Q: The target is a bacterial peptidase M24 domain-containing protein: MFGKASDKQRRVWDIVRKAQKAALKAARPGATCESVDRAARKVVEDAGFGPGYKFFAHRLGHGIGMEGHEYPYLVKGNTLVLEPGMTFSNEPGIYIYGEFGVRIEDCMVVTEKGARHLGGLEAESIDRPIGAD

The starting antibody Fv, numbered sequentially along each chain, is: VH: DVQLQESGPSLVKPSQTLSLTCSVTGDSDDFVPWSWIRKFPGNRLEYMGYVLSPRNKDYNPSLKSRISITRDTSKNQYYLDLNSVTTEDTATYYCANGSGKYWGQGTLVTVSA VL: DIVLTQSPATLSVTPGNSVSLSCRASQSIGRDLHWYQQKSHESPRLLIKFVDWLESGIPSRFSGSGSGTDFTLSINSVETEDFGMYFCQQSTSDLLTFGGGTKLEIK

Here is the predicted structure of the unmutated complex.
């Protein structure tokens, strides 16, 4: 049995998951890092969660290396071209100040023809942003 | 399928409060932000702000001291209140959804003595 | 504020010809630029998101290009229904801003 708040959280979760899938589909050899971020961000905006960076304020993801969170970032302005073997986090989120936030994350690797998620598991959090009372 | 319609006075006197209503009908999800935008004579567009919930709203800094955007979810209506208007607030006022895909028809508000 | 300067202010064209409309940003906005059309007595209509992604239902004769500070909306083989105002809009900053518009009119 679901309340109205539960329905809203599920709907936002579905949007975030769709954004994550759009990013995975956009990630391929020859695509730029910014184009992958843009793919996820467009899904969020098309669902009505504009303007701009208000609800999806952070970059889509970052490079995964031995030295931690370093380049390259899946972020606006990064024109670095993806190549097979590059790995990134894929972690879109929607944060609604005063209500709640949803973020889903996985790791992906660029393949010869596209990209795939490494874990195949959804990592998600639903939290209450600052001011949710 | 979503339709937006602005309503309110077409003439407001200086120093008064301009109050507009945006009515939303059709197949809409009411848990998304809704915005107000105005178009001045001479075709300059200005983003005014949005509301999603009582605690989630934000305004153009140039208007922050005199603007309020609110909603009534039971009526599926969104409201713009702009205090202390001057003739420079004469514009066509639009409501729109957060994606920019759905806009109301616009309502011209003239501020004059 | 990020200022978007559109040029030319007015562009006269004979139907069937192609045109390009310019939008220039006062600072880099990456690809966070969107295009709207507004015909007389109508509301703005979203044409393109993120420089070059056509919205559903927009004819393929519309296209966009650019990044950073210089952006272009192109209309291939202008049709009579295309006449009106065109506005660019940026979404990089918290304060959304629009360009001053280009009026596309029949020659």
């Amino acid at each position: 049995m679901f309340g109205k708040a539960s329905d809203k959280q599920r709907r936002v979760w579905d949007i975030v998951r769709k954004a994550q899938k759009a990013a995975l589909k956009a990630a391929r050899p020859g695509a730029t890092c910014e184009s992958v971020d843009r793919a996820a961000r467009k899904v969020v905006e098309d669902a009505g969660f504009g303007p701009g960076y208000k609800f999806f304020a952070h970059r889509l993801g970052h490079g995964i290396g031995m030295e931690g969170h370093e380049y390259p970032y899946l972020v606006k302005g990064n024109t670095l071209v993806l190549e097979p073997g590059m790995t990134f986090s894929n972690e879109p989120g929607i944060y609604i100040y005063g209500e709640f936030g949803v973020r889903i994350e996985d790791c992906m690797v660029v393949t010869e023809k596209g990209a795939r998620h490494l874990g195949g598991l959804e990592a998600e959090s639903i939290d209450r942003p600052i001011g949710a009372d | 399928d979503v339709q937006l319609q602005e309503s309110g006075p077409s003439l407001v006197k200086p120093s008064q409060t301009l109050s507009l209503t945006c009515s939303v009908t059709g197949d809409s999800d009411d848990f998304v932000p809704w915005s107000w935008i105005r178009k001045f004579p001479g075709n300059r567009l200005e983003y005014m702000g949005y509301v999603l919930s009582p605690r989630n709203k934000d305004y153009n800094p140039s208007l922050k001291s005199r603007i309020s955007i609110t909603r009534d979810t039971s009526k599926n209506q969104y409201y713009l209140d702009l205090n202390s208007v001057t003739t420079e607030d004469t514009a066509t006022y639009y409501c729109a959804n957060g994606s920019g895909k759905y806009w109301g028809q616009g309502t011209l508000v003239t501020v004059s003595a | 504020d990020i200022v978007l300067t559109q040029s030319p202010a007015t562009l006269s064209v004979t139907p069937g010809n192609s045109v390009s409309l310019s939008c220039r940003a006062s600072q880099s906005i990456g690809r966070d630029l969107h295009w709207y059309q507004q015909k007389s007595h109508e509301s703005p209509r979203l044409l393109i998101k993120f420089v070059d992604w056509l919205e559903s239902g927009i004819p393929s004769r519309f296209s966009g290009s650019g990044s950073g500070t210089d952006f272009t909306l192109s209309i291939n083989s202008v049709e009579t229904e295309d006449f009106g105002m065109y506005f660019c809009q940026q979404s990089t900053s918290d304060l959304l801003t629009f360009g001053g518009g280009t009026k596309l009119e029949i020659k």

A: All structures and binding outcomes here come from computation, not measurement.

Q: What does heavy Lys101Asn do?

A: Predicted binding is essentially unchanged. The CDR-H3 lysine has no stable contact with the target, and asparagine only grazes target Glu45 and Asp46, so little seems to be at stake. The starting design remains the incumbent.

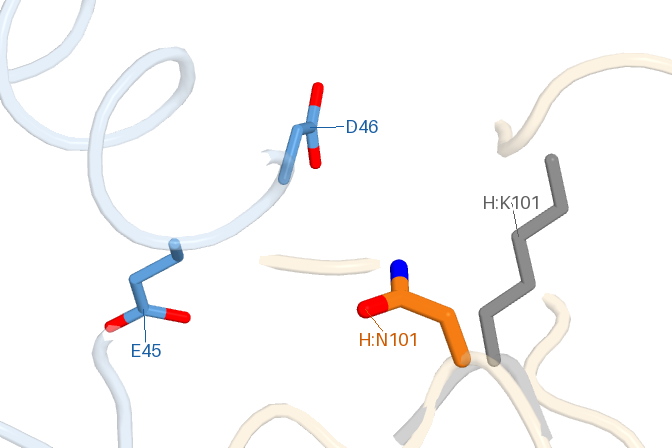
Heavy Lys101Asn near target Glu45 and Asp46, with the old side chain gray, the new one orange and target residues blue. These views use one predicted model apiece and draw its polar contacts as dashes; the text follows the consensus of the predictions, so the two can differ.

Q: What about light Arg31Lys, in CDR-L1?

A: It is predicted to strengthen binding. Both side chains lie against target Glu34 and Arg38, uncomfortably near the latter's positive charge, but only lysine forms a salt bridge with Glu34. That pairing probably explains the gain. This mutant becomes the incumbent.

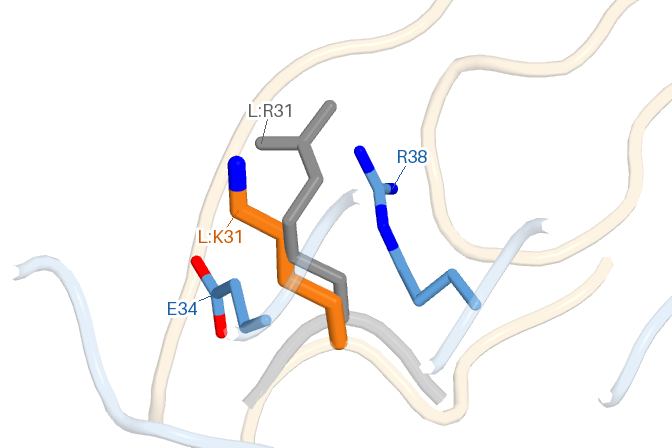
Light Arg31Lys with target Glu34 and Arg38.

Q: How does heavy Asp30Ile + Ser53Lys + Ser99Ala fare?

A: The modelled interaction gets much weaker, and the incumbent stays. Heavy Ser53 loses its hydrogen bond to target Glu99, and its replacement puts positive charge near target Lys8. Heavy Ile30 gives up the aspartate's faint contact with target Lys4 and Arg11, while heavy residue 99 shifts from target Asp46 to Glu45. Ser53Lys is a plausible culprit, but the effects cannot be separated.

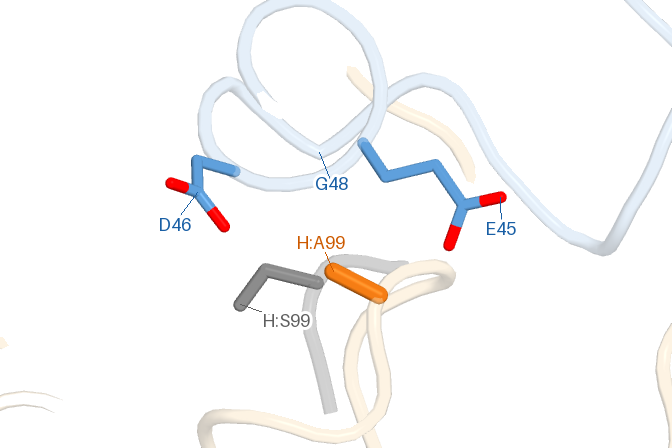
Heavy Ser99Ala with target Glu45, Asp46 and Gly48.

Q: And heavy Asn56Gly, in CDR-H2?

A: This is predicted to weaken binding sharply, so it is dropped. The asparagine rests against target Ile96 and hydrogen-bonds to the backbone of target Tyr97. With glycine, the complex has no reliable placement. Losing that polar anchor, and perhaps loosening the loop, could account for it.

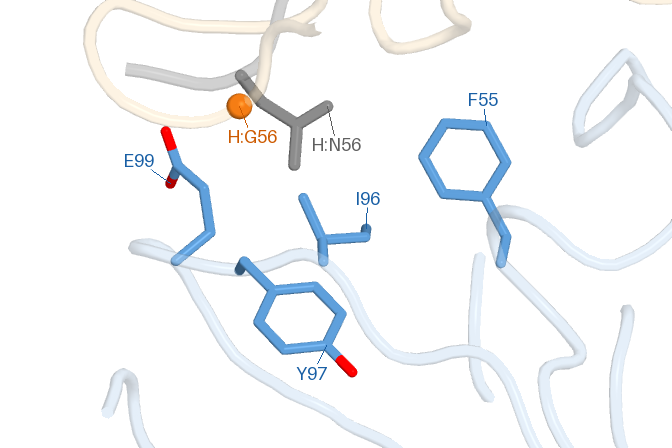
Heavy Asn56Gly with target Phe55, Ile96, Tyr97 and Glu99.

Q: What happens with heavy Arg55Glu + light Lys31His + light Thr92Asp?

A: The modelled interaction gets weaker, leaving the incumbent in place. Light His31 hydrogen-bonds to target Glu34 where lysine made a salt bridge. Light Asp92, in CDR-L3, turns a hydrogen bond with target Lys76 into a salt bridge. Heavy residue 55 only brushes the target in either form. One charge pair is traded for another, and no single mutation can be blamed.

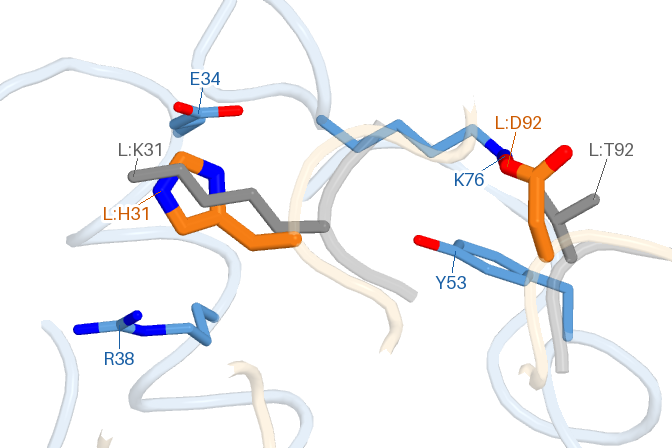
Light Lys31His + Thr92Asp with target Glu34, Arg38, Tyr53 and Lys76.

Q: What of heavy Phe31Trp + heavy Asp58Gln + light Asp52Tyr?

A: Together they are predicted to weaken binding and are not kept. The bulkier heavy Trp31 retains target Lys8 and Phe49 but exchanges Arg11, Val12 and Ile15 for Ile96 and Phe100. Heavy Gln58 loses the salt bridge to target Lys54, and light Tyr52 reduces the one with target Arg38 to a hydrogen bond. The backbone hydrogen bond from light Phe50 to that arginine also goes. Removing acidic partners for these basic residues may be costly, though the tryptophan could contribute too.

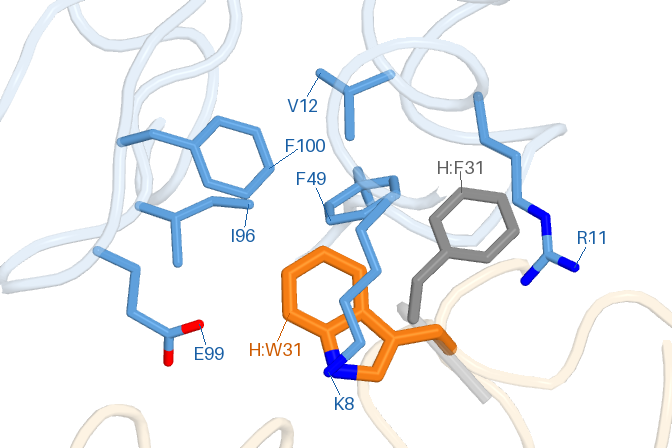
Heavy Phe31Trp with target Lys8, Arg11, Val12, Phe49, Ile96, Glu99 and Phe100.

Q: What does heavy Ser53Gly do alone?

A: The modelled interaction gets far weaker, and serine stays. Its hydrogen bond to target Glu99 is gone, and the binder can no longer be positioned with confidence. Since the mutant carrying lysine here also suffers, a small hydrogen-bond donor seems to suit this carboxylate.

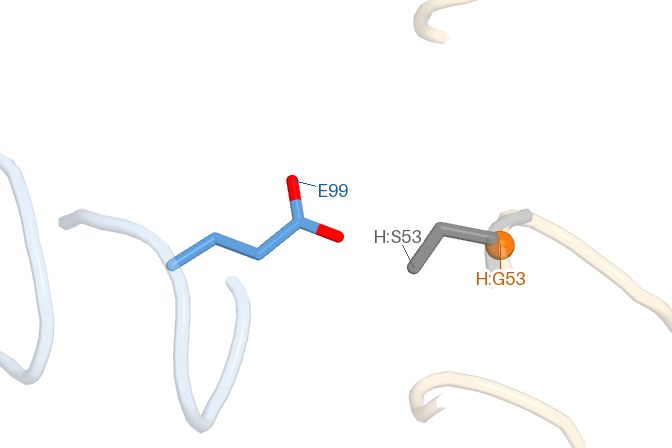
Heavy Ser53Gly with target Glu99.

Q: How about heavy Phe31Ile, in CDR-H1?

A: Predicted binding strengthens, making this the incumbent. Phenylalanine touches target Lys8, Arg11, Val12, Ile15 and Phe49, whereas isoleucine keeps to Lys8 and Arg11. The contacts alone do not explain the gain. A compact hydrophobic side chain may simply sit more easily against this helix.

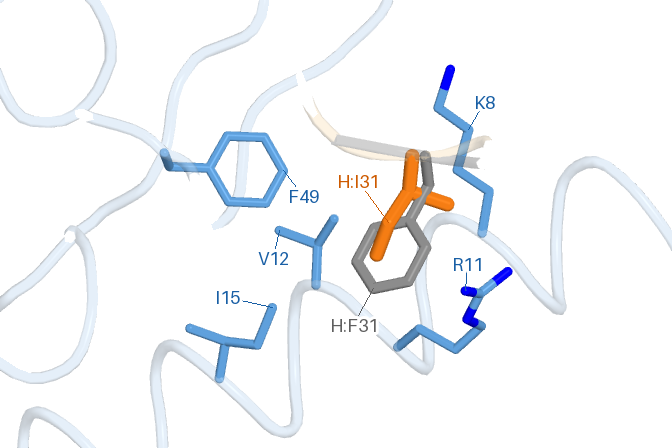
Heavy Phe31Ile with target Lys8, Arg11, Val12, Ile15 and Phe49.

Q: What comes of heavy Asn56Leu + light Phe50Lys + light Gln89Val?

A: The combination is predicted to weaken binding greatly and is discarded. No dependable arrangement emerges, so only the old contacts offer clues. Heavy Leu56 cannot make asparagine's side-chain hydrogen bond to target Tyr97. Light Phe50, in CDR-L2, lies along target Arg38, Arg41, Lys42 and Glu45, a largely basic stretch that might repel lysine. Light Gln89 only skims target Pro51. Either of the first two mutations could do the damage.

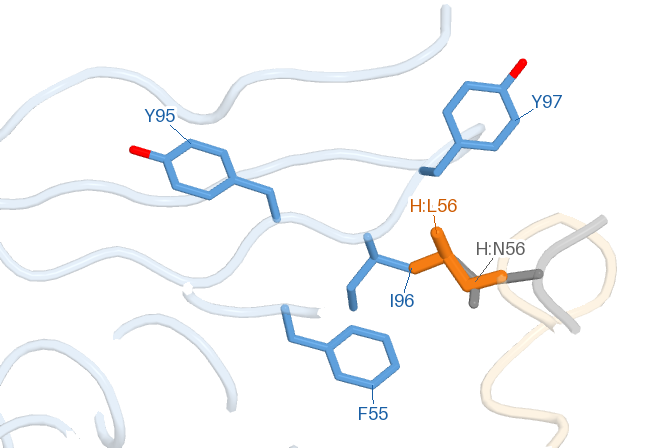
Heavy Asn56Leu, overlaid on the earlier design's pose, with target Phe55, Tyr95, Ile96 and Tyr97.

Q: And heavy Gly98Arg, in CDR-H3?

A: The modelled interaction gets weaker, so glycine remains. Glycine sits lightly beside the target loop around Gly48, while arginine hydrogen-bonds to the backbone of target Gly50 and presses against Pro51 and Lys54. Light Asp94 gains a salt bridge to that lysine, but heavy Pro33, Asp58 and Ser99 lose close contact with target Phe49, Lys54 and Asp46, respectively. The long side chain appears to disturb its neighbors' fit.

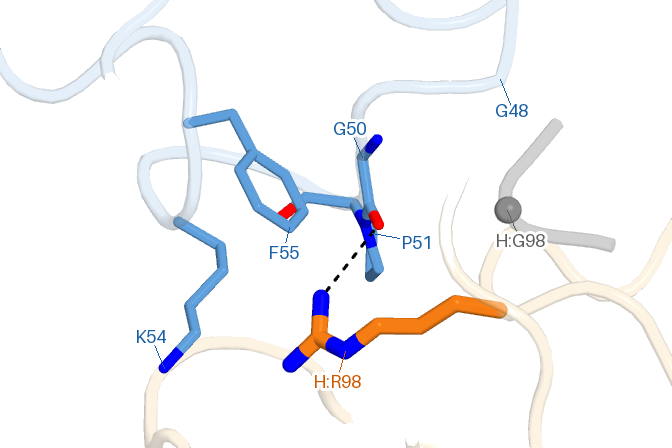
Heavy Gly98Arg with target Gly48, Gly50, Pro51, Lys54 and Phe55.

Q: What does heavy Val32Leu do?

A: It is predicted to weaken binding substantially, and the incumbent stands. Both residues touch target Gly48 and Phe49. Elsewhere, despite some new contacts, heavy Ser99 loses target Asp46, and light Phe50 loses its close fit against target Arg38 and Lys42. Leucine's extra length may shift how the whole Fv sits.

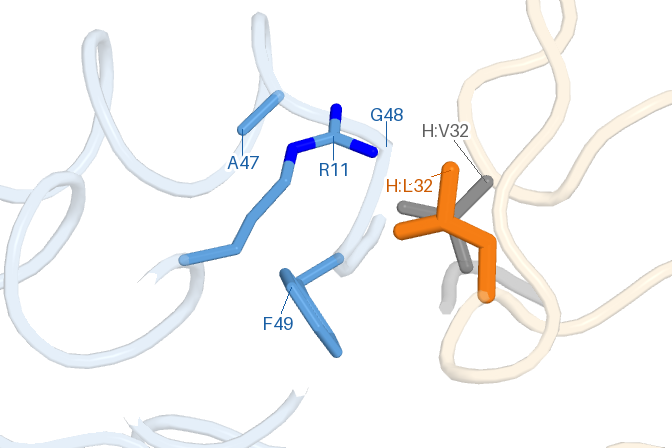
Heavy Val32Leu with target Arg11, Ala47, Gly48 and Phe49.

Q: How does heavy Leu52Phe + heavy Lys101Asn + light Gly30Tyr fare?

A: The modelled interaction gets stronger, and all three mutations enter the incumbent. Heavy Phe52 keeps leucine's hydrophobic contacts with target Phe55 and Ile96 and also reaches Glu99. Heavy Asn101 hydrogen-bonds to the backbone of target Asp46, which lysine only grazed. Light Tyr30 lies against target Lys76 and Gly77, where glycine had no lasting contact. Among other shifts, heavy Gly98 gains a backbone hydrogen bond with target Gly48. Lys101Asn was neutral alone in the starting design, so the aromatics may matter more, but neither is isolated.

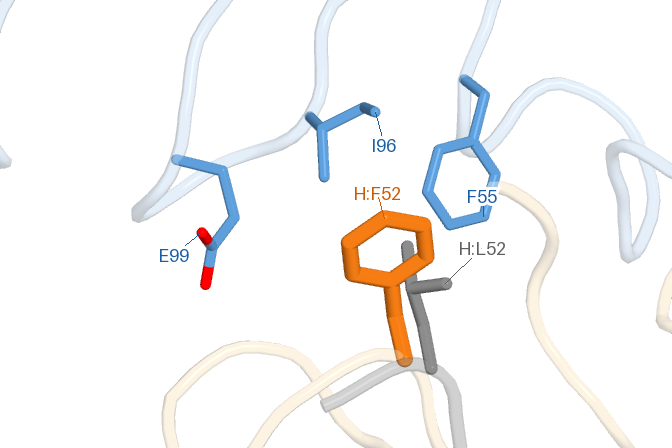
Heavy Leu52Phe with target Phe55, Ile96 and Glu99.

Q: What about light Thr92Asp by itself?

A: Predicted binding becomes much weaker, so threonine is retained. It only brushes target Tyr53 and Lys76, whereas aspartate forms a salt bridge with Lys76. However, heavy Ser99 loses its backbone hydrogen bond with target Gly48. Light Asp32 already pairs with Lys76 in the starting design, so another carboxylate may add more repulsion and desolvation cost than attraction. That would also fit the earlier mutant containing Thr92Asp.

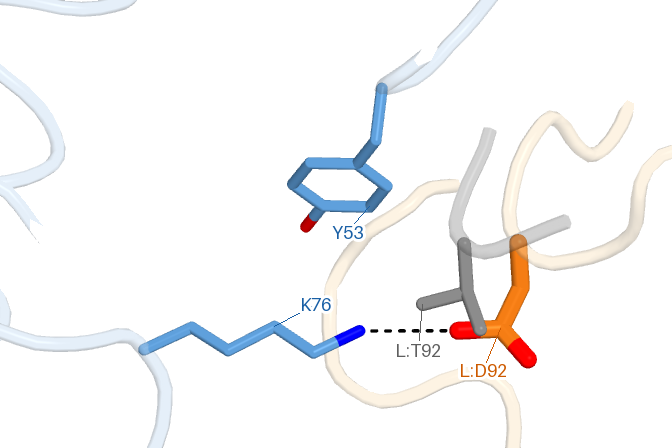
Light Thr92Asp with target Tyr53 and Lys76.

Q: And heavy Arg55Ile?

A: The modelled interaction stays about the same, as does the incumbent. Arginine just skims target Tyr97, while isoleucine settles against target Tyr97 and Gly98. This CDR-H2 position seems to contribute little with either.

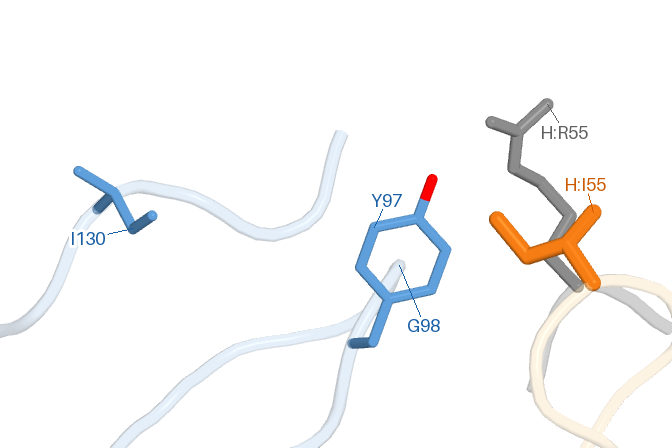
Heavy Arg55Ile with target Tyr97, Gly98 and Ile130.

Q: Which design is best overall?

A: The one carrying heavy Phe31Ile + Leu52Phe + Lys101Asn and light Gly30Tyr + Arg31Lys. It is predicted to bind far more strongly than the start, with moderate confidence in its interface. Its sequence is: VH: DVQLQESGPSLVKPSQTLSLTCSVTGDSDDIVPWSWIRKFPGNRLEYMGYVFSPRNKDYNPSLKSRISITRDTSKNQYYLDLNSVTTEDTATYYCANGSGNYWGQGTLVTVSA VL: DIVLTQSPATLSVTPGNSVSLSCRASQSIYKDLHWYQQKSHESPRLLIKFVDWLESGIPSRFSGSGSGTDFTLSINSVETEDFGMYFCQQSTSDLLTFGGGTKLEIK

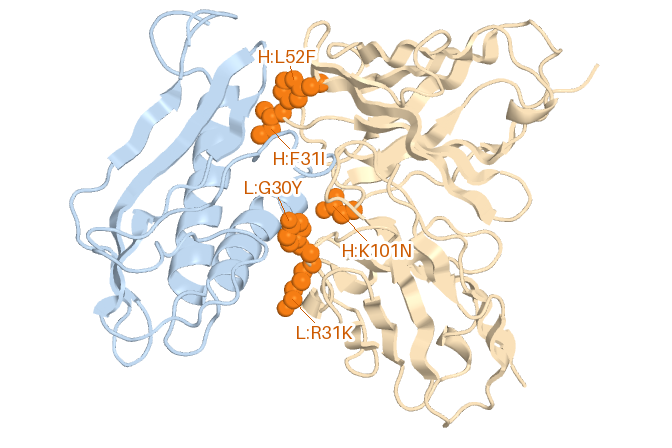
The final complex, with the target pale blue, the binder pale orange and side chains that differ from the start as orange spheres.

Q: What does this target want from a binder?

A: The predictions favor small polar anchors in CDR-H2: heavy Ser53 for target Glu99 and heavy Asn56 for the backbone of target Tyr97. They favor compact hydrophobic residues at heavy 31 and 32, against the target's Lys8 helix and Phe49, and glycine at heavy 98. Lysine at light 31 suits target Glu34.

Other preferences rest on combined mutations and are less certain. These include aromatics at heavy 52, light 30 and light 50, and aspartates at heavy 58 and light 52 facing target Lys54 and Arg38.

The predictions disfavor stripping the CDR-H2 anchors, enlarging heavy 32 or 98 beside the target's Gly48 loop, and placing aspartate at light 92, even though it makes a salt bridge.